# Fitting a nanobody to the strands of a BsuPI domain

An exposed β-strand poses a mixed chemical problem. Its backbone offers hydrogen bonds with strict geometry, while its side chains place charged, polar and oily groups close together. A binder has to suit all of them at once. The target here is an intracellular proteinase inhibitor BsuPI domain-containing protein from Halobacteria, possibly just one domain of it, and the site consists mostly of strands.

Target sequence: MLDATLTVEPGEAGLALRLTVENTGDGPVSLSFSDGQRAEFVVERPDGGEVWRWSEGRSFTMALGNEELRPGETREFEATWEGAESGEYVVRGWLVAREADAEAEMRVTV

Starting nanobody: QVQLVESGGGLAQAGGSLRLSCAASGRISSSTVFAWFRQPPGKEREFVAAGYFSFGLTYYADSVKGRFTISRDNAKNTVYLQMNSLKPEDTAVYYCAAGERPITSNERYYDYWGQGTQVTVSS

Folding the sequences together gives this model.
């Protein structure tokens, strides 16, 4: 079982986002990835309009990936939403592995 | 080290309002994040609201959005939870919490906790 935590703080270039995934279960979790991307972050307006996506404009290797997360282990993924403007948003973050539902969201006012 | 003392709890009618206060003292900085959590009867403690006030960031649980407001009086080092449109489901012990960046709903990121104050909303 994976537990996902989303945290937000100010950074030098905008809002710093972090997704922390922990295996809270008793056994190892295998994670399969279709390419070099490991996590995704999006920012949406409360009514669902997407205003930013971390992967947009980024390149990833085409290689398949496999990782194992043993009980109590964590993985951390970071992104910066540059030029964040005042307003109300929903921030979402998730692992892009097929085997695990590790996602979190935060409704934040900037 | 930070000390937190809640006050302002009590009995309210459904549809009414209460204002909780959290007096904070000790080593408080611009990177200190304040939060409110609550524990309903027979349920686990749950996130209510958080503020990273030096940077104008606030975060609310969906269940209280639009009804509750977290705020801070910088001159008094006091954090407030204004609770409007109260429902019986809001009945809980409310806790003030503090941590150093970041803002989050995960209670494990908050190192300092108050003693709690009871809020009871009758129908």
């Amino acid at each position: 079982m994976l537990d996902a935590t989303l945290t937000v703080e100010p950074g030098e270039a905008g809002l710093a986002l972090r997704l922390t995934v922990e295996n809270t279960g008793d056994g190892p979790v295998s994670l399969s990835f279709s390419d070099g991307q490991r996590a995704e972050f999006v920012v949406e307006r409360p009514d669902g309009g997407e205003v930013w996506r971390w992967s947009e404009g980024r390149s990833f290797t085409m290689a398949l990936g496999n990782e194992e997360l043993r009980p109590g282990e964590t993985r951390e993924f970071e992104a910066t939403w540059e030029g964040a403007e005042s307003g109300e948003y929903v921030v979402r973050g998730w692992l892009v592995a097929r085997e695990a539902d590790a996602e979190a969201e935060m409704r934040v006012t900037v | 080290q930070v000390q937190l003392v809640e006050s302002g709890g009590g009995l309210a009618q459904a549809g009414g309002s209460l204002r909780l206060s959290c007096a904070a003292s000790g080593r408080i900085s611009s990177s200190t994040v304040f939060a409110w959590f609550r524990q309903p009867p027979g349920k686990e403690r749950e996130f209510v609201a958080a503020g990273y006030f030096s940077f104008g960031l606030t975060y609310y649980a969906d269940s209280v959005k639009g009804r509750f407001t977290i705020s801070r009086d910088n001159a008094k080092n006091t954090v407030y939870l204004q609770m409007n449109s109260l429902k019986p489901e809001d009945t809980a012990v409310y806790y003030c919490a503090a941590g150093e960046r970041p803002i989050t709903s995960n209670e494990r990121y908050y190192d300092y906790w108050g003693q709690g104050t009871q809020v009871t909303v009758s129908s």

Every structure and binding outcome here is computed, not measured. Residues are numbered sequentially along each chain, without an antibody numbering scheme. All substitutions are in the binder, and each variant is made from, and compared with, the best design so far, called the reference.

## The CDR2 and CDR3 contact surfaces

Binder Gly56, in CDR2, only grazes target Thr109 and Val110, while binder Arg108, in CDR3, forms a salt bridge with target Glu22. What happens with G56S and R108Y together?

Prediction: Binding is expected to be severely impaired, and no reliable pose emerges. A side chain at position 56 may not fit, or the positive charge at 108 may be missed; the pair cannot tell us which.

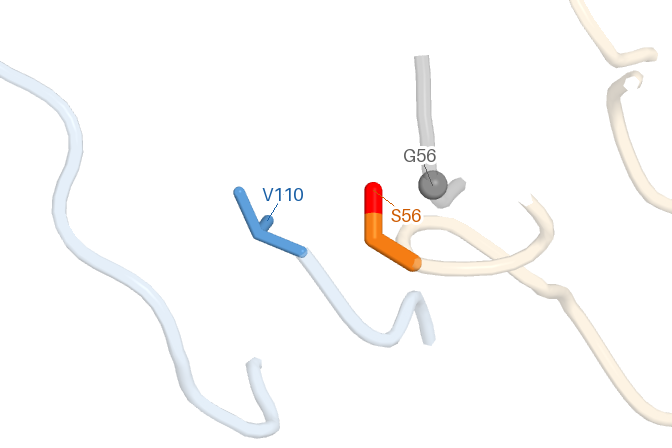
G56S overlaid on the reference pose near target Val110, with the old residue in gray, the new one in orange and the target in blue. The close-ups each come from a single predicted structure, whose polar contacts are dashed; the text follows the consensus of the predictions, so the two can differ.

What about G56T and R108H, which put a branched side chain at that same light contact and a mostly neutral ring in place of the salt-bridging arginine?

Prediction: This variant also comes out far behind, with no dependable placement on the target. Glycine allows backbone angles that serine and threonine disfavor, but again the charge changes too.

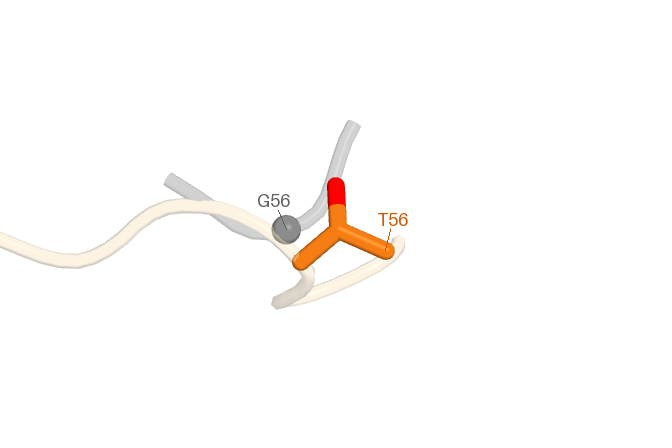
G56T overlaid on the reference pose, with no target residue near enough to draw.

In CDR2, Thr58 hydrogen-bonds backbone to backbone with target Thr109, and Tyr59 rests against target Met106. How do T58N and Y59R fare?

Prediction: Computed affinity decreases sharply, and the binding geometry is unresolved. Asparagine favors strand conformations less than threonine does, and arginine brings a charge toward an oily methionine. Either could be responsible.

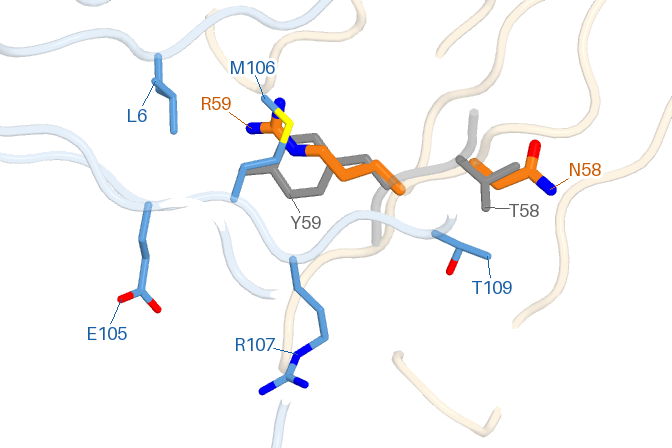
Y59R and T58N overlaid on the reference pose, with target Leu6, Glu105, Met106, Arg107 and Thr109.

Suppose Y59K replaces the ring beside target Met106, while Y109F removes the hydroxyl from the CDR3 tyrosine lying on target Thr5 and Thr7. Which way does binding move?

Prediction: The variant is a much poorer predicted binder, without a trustworthy pose. Positive charge at binder position 59 is again a suspect, though the missing hydroxyl may also matter.

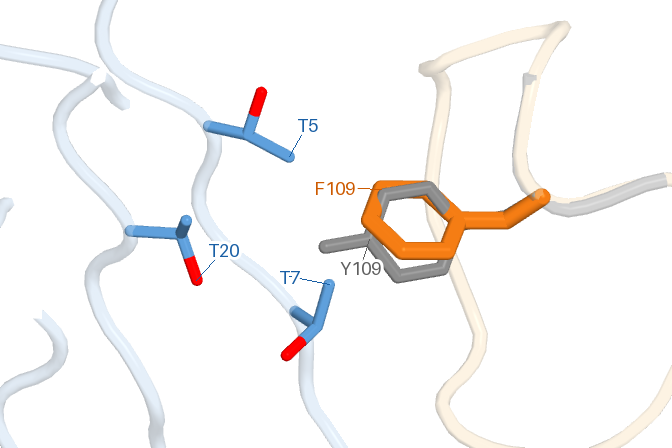
Y109F overlaid on the reference pose, with target Thr5, Thr7 and Thr20.

Within CDR3, Pro102 sits against target Thr7 and Glu9, and Arg108 pairs with target Glu22. What do P102V and R108K do?

Prediction: The pair is predicted to improve binding, and this variant becomes the reference. Binder Val102 keeps the proline's partners, Lys108 only brushes target Glu22, and binder Tyr52 loses contact with target Glu9. These contacts do not explain the gain. Valine may suit an extended backbone better than proline, but neither substitution is tested alone. The original salt bridge, at least, appears dispensable.

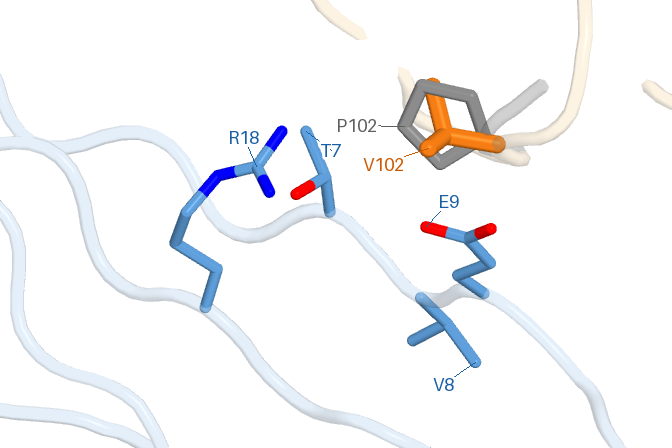
P102V with target Thr7, Val8, Glu9 and Arg18.

Binder Ile103 meets target Val8 through both packing and a backbone hydrogen bond, and binder Thr58 bonds to the backbone of target Thr109. What follows from T58N with I103F?

Prediction: The variant falls far behind in the prediction and finds no convincing pose. Backbone bonds can still depend on side chains: both substitutions remove β-branched residues, which may help hold these segments extended, and phenylalanine also needs more room.

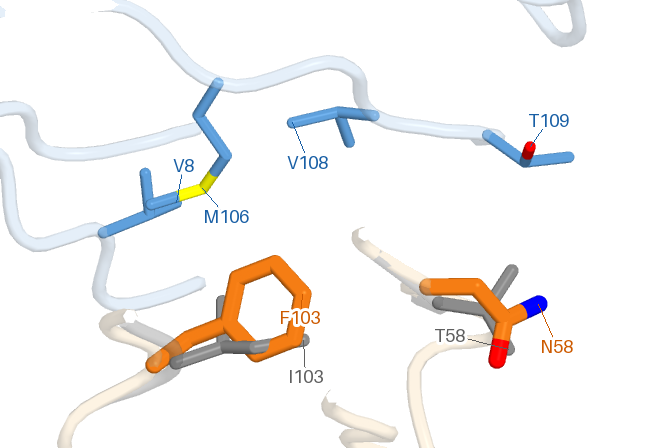
I103F and T58N with target Val8, Met106, Val108 and Thr109.

## The patch around target Pro10

In the reference, binder Phe55 touches target Pro10, and binder Leu57 touches target Pro10, Leu15 and Val110. How does this patch respond to F55W and L57I?

Prediction: Modelled affinity increases, and both substitutions are carried forward. Binder Trp55 covers target Pro10 and reaches Gly11, while binder Ile57 keeps only the proline. Elsewhere, binder Tyr59 gains contact with target Val108 but loses a hydrogen bond to the backbone of target Glu105, and binder Asp62 loses its salt bridge with target Arg107. The broader ring may outweigh these losses, although the credit belongs to the pair.

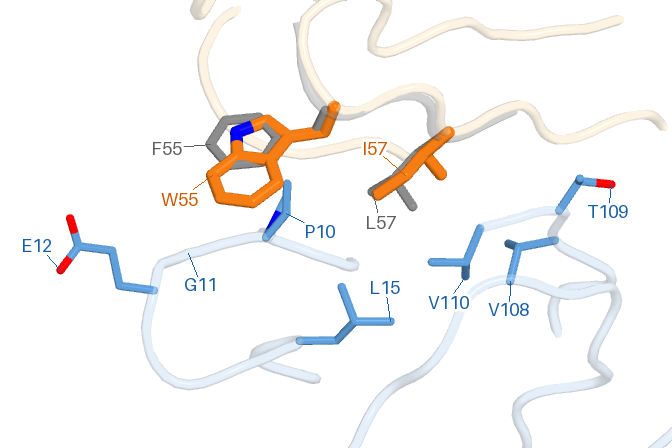
L57I and F55W with target Pro10, Gly11, Glu12, Leu15 and Val110.

Binder Tyr52 also leans on target Pro10. What does Y52I, an exchange of a ring for a branched hydrocarbon, do on its own?

Prediction: It is predicted to impair binding greatly. Binder Ile52 still touches the proline, and binder Arg101 even gains a salt bridge with target Glu9. Proline stacks well against aromatic faces, so the kind of contact may matter more than its mere presence.

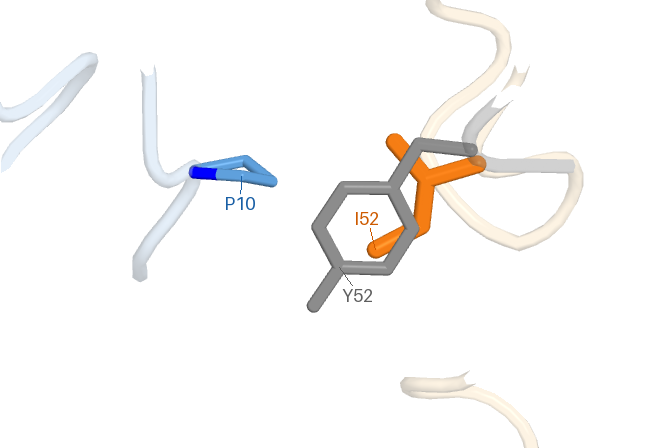
Y52I beside target Pro10.

## Target Thr5 and the neighboring strand surface

Binder Asn106, in CDR3, both touches and hydrogen-bonds to target Thr5. What is the effect of the larger side chain in N106Y?

Prediction: The result is a far poorer predicted binder. Tyrosine keeps the packing but not the hydrogen bond, which suggests that its distant hydroxyl cannot stand in for a short amide.

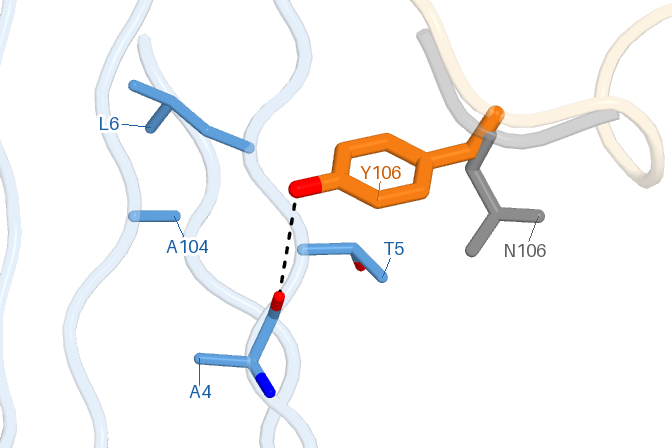
N106Y with target Ala4, Thr5, Leu6 and Ala104.

N106Q keeps the amide that meets target Thr5 but adds a carbon, and G99L enlarges a CDR3 glycine with no lasting target contact. How does the combination compare?

Prediction: It comes out far behind the reference. Binder Gln106 touches target Thr5 without the hydrogen bond, and binder Leu99 finds no stable partner, though binder Tyr59 gains contact with target Arg107. The lost bond is a plausible cause, but leucine could also disturb the loop.

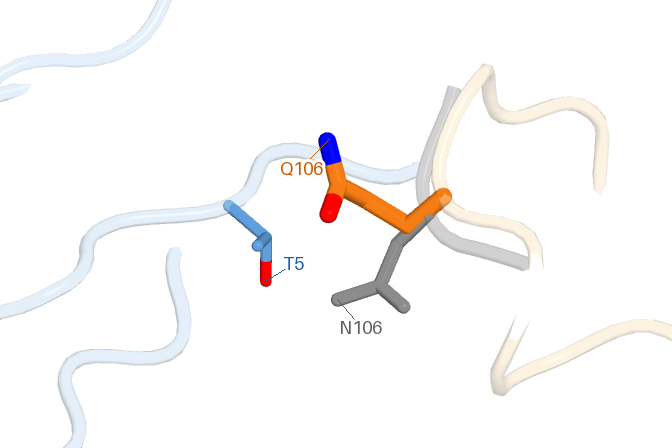
N106Q beside target Thr5.

Binder Tyr52 lies against target Pro10, and binder Tyr109 against target Thr7. What if Y52W enlarges the first ring while Y109E replaces the second with an acid?

Prediction: Expected affinity decreases steeply, and the complex cannot be placed with confidence. Glutamate removes a packing surface and brings negative charge to an acidic target, while tryptophan may be too bulky. Their effects cannot be separated.

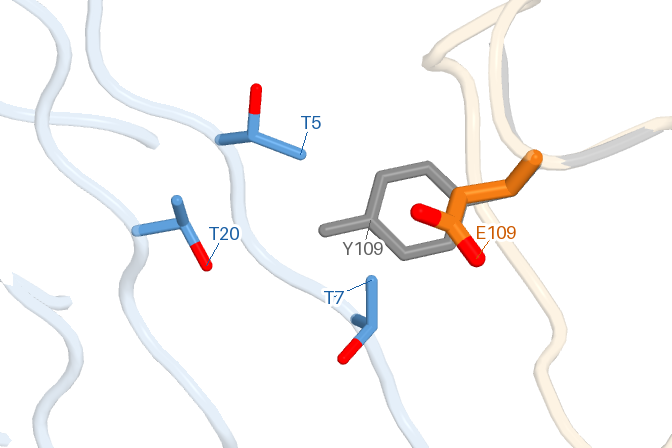
Y109E overlaid on the reference pose, with target Thr5, Thr7 and Thr20.

## CDR2, from target Pro10 to Met106

Y52N puts a small amide in place of the ring on target Pro10, and Y59H shrinks the ring on target Met106 and Val108. Where does this variant land?

Prediction: It lands far behind in the prediction. Binder Asn52 has no persistent contact, while binder His59 keeps target Met106 and hydrogen-bonds to the backbone of target Arg107. In CDR3, Val102 and Ile103 lose their packing against target Glu9 and Val8, respectively. Removing the ring at 52 may loosen the adjacent loop, though histidine could contribute.

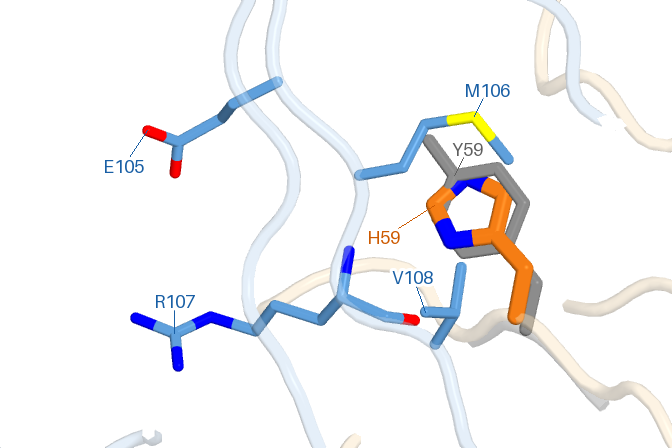
Y59H with target Glu105, Met106, Arg107 and Val108.

What does Y59Q do alone, replacing the tyrosine on target Met106 and Val108 with a flexible, neutral amide?

Prediction: This variant is a better predicted binder and becomes the reference. Binder Gln59 keeps the same packing partners, and binder Asp62 regains its salt bridge with target Arg107. A ring is evidently unnecessary here, and a slimmer, uncharged side chain may give that salt bridge room to form.

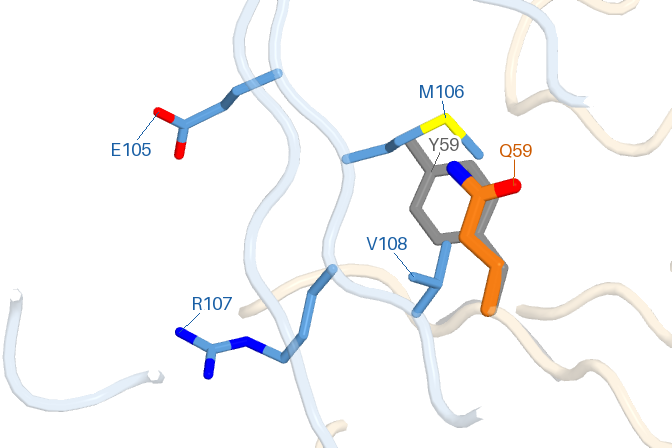
Y59Q with target Glu105, Met106, Arg107 and Val108.

Binder Tyr52 rests on target Pro10, and binder Gly56 skims target Thr109 and Val110. What comes of Y52K with G56V?

Prediction: Binding is predicted to be strongly impaired, with no credible pose. Losing the ring and crowding the glycine position are both plausible causes, consistent with the earlier variants at these sites.

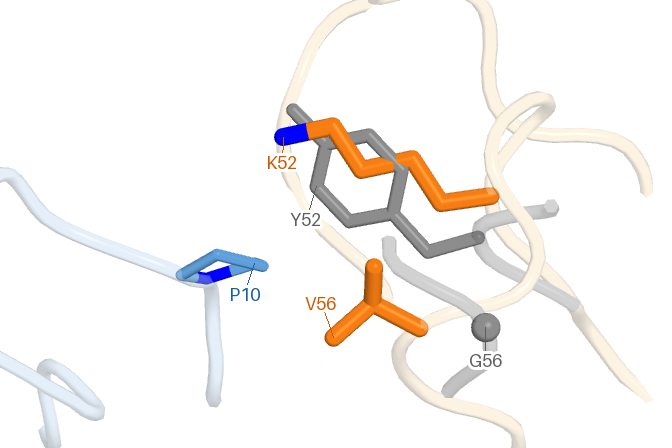
Y52K and G56V overlaid on the reference pose near target Pro10.

## Along CDR3

Binder Asn106 still hydrogen-bonds to target Thr5 and packs against it. What does N106Q do by itself?

Prediction: Computed affinity decreases. Glutamine again touches the threonine without bonding to it. Binder Gln59 also loses target Val108, and binder Tyr109 loses target Thr5. Since the amide is preserved, side-chain length is the likely problem.

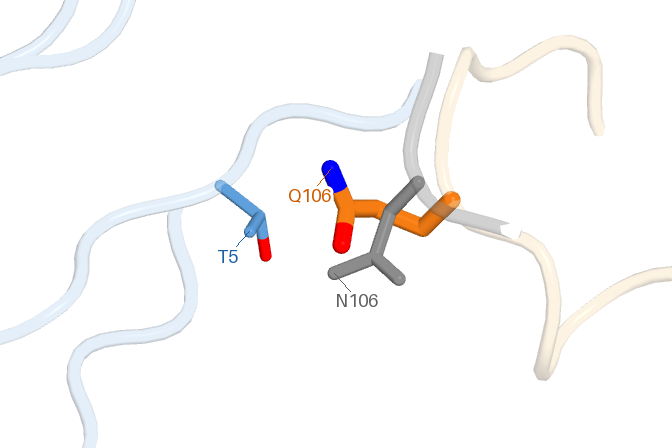
N106Q next to target Thr5.

And what does G99L do by itself, at the CDR3 glycine that has no regular partner on the target?

Prediction: Modelled binding is essentially unchanged, and the reference keeps glycine. Leucine makes no lasting contact either. This points to N106Q as the main liability in the earlier pair, although that pair fell further behind a different reference.

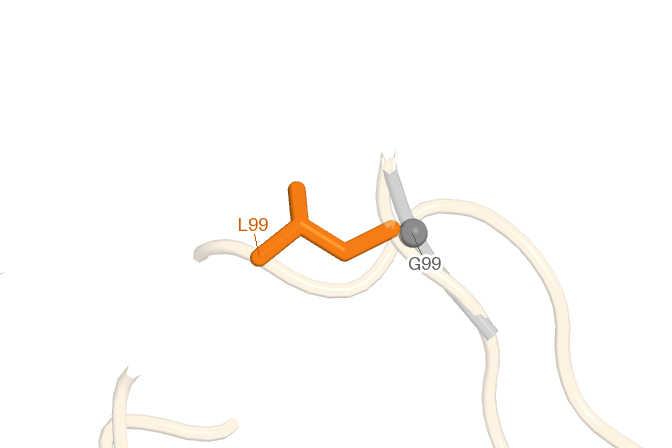
G99L, with no target residue near enough to draw.

## The whole interface

The best design carries F55W, L57I, Y59Q, P102V and R108K. It is a far better predicted binder than the start, and its interface is modelled with confidence.

Final nanobody: QVQLVESGGGLAQAGGSLRLSCAASGRISSSTVFAWFRQPPGKEREFVAAGYFSWGITQYADSVKGRFTISRDNAKNTVYLQMNSLKPEDTAVYYCAAGERVITSNEKYYDYWGQGTQVTVSS

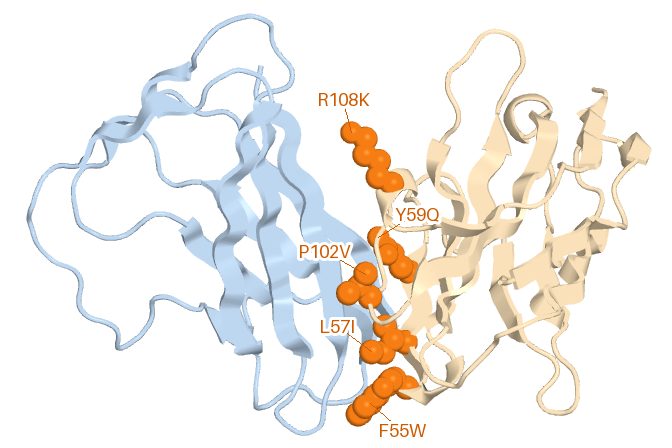
The final complex, with the target in pale blue, the binder in pale orange and side chains that differ from the start as orange spheres.

The predictions favor a binder that pairs its backbone with the target's strands. Binder Thr58, Tyr60 and Ile103 bond to the backbones of target Thr109, Arg107 and Val8, respectively, and binder Thr104 bonds to the backbone of target Leu6. From the binder's framework, Asp62 and Lys65 add salt bridges to target Arg107 and Glu88.

Around target Pro10, the predictions favor tyrosine at binder position 52, with Trp55 and Ile57 as a pair. Against target Met106 and Val108, they favor a neutral glutamine at 59. Along target Thr5 and Thr7, they favor the binder's short, hydrogen-bonding Asn106, with Tyr109 retained and Val102 introduced together with Lys108.

The clearest things to avoid are trading the binder's ring at 52 for a branched chain and lengthening the side chain at 106. Replacing Gly56, removing β-branching at 58 or 103, placing positive charge at 59 and altering Tyr109 also accompany much poorer predicted binding, but those warnings rest on paired substitutions.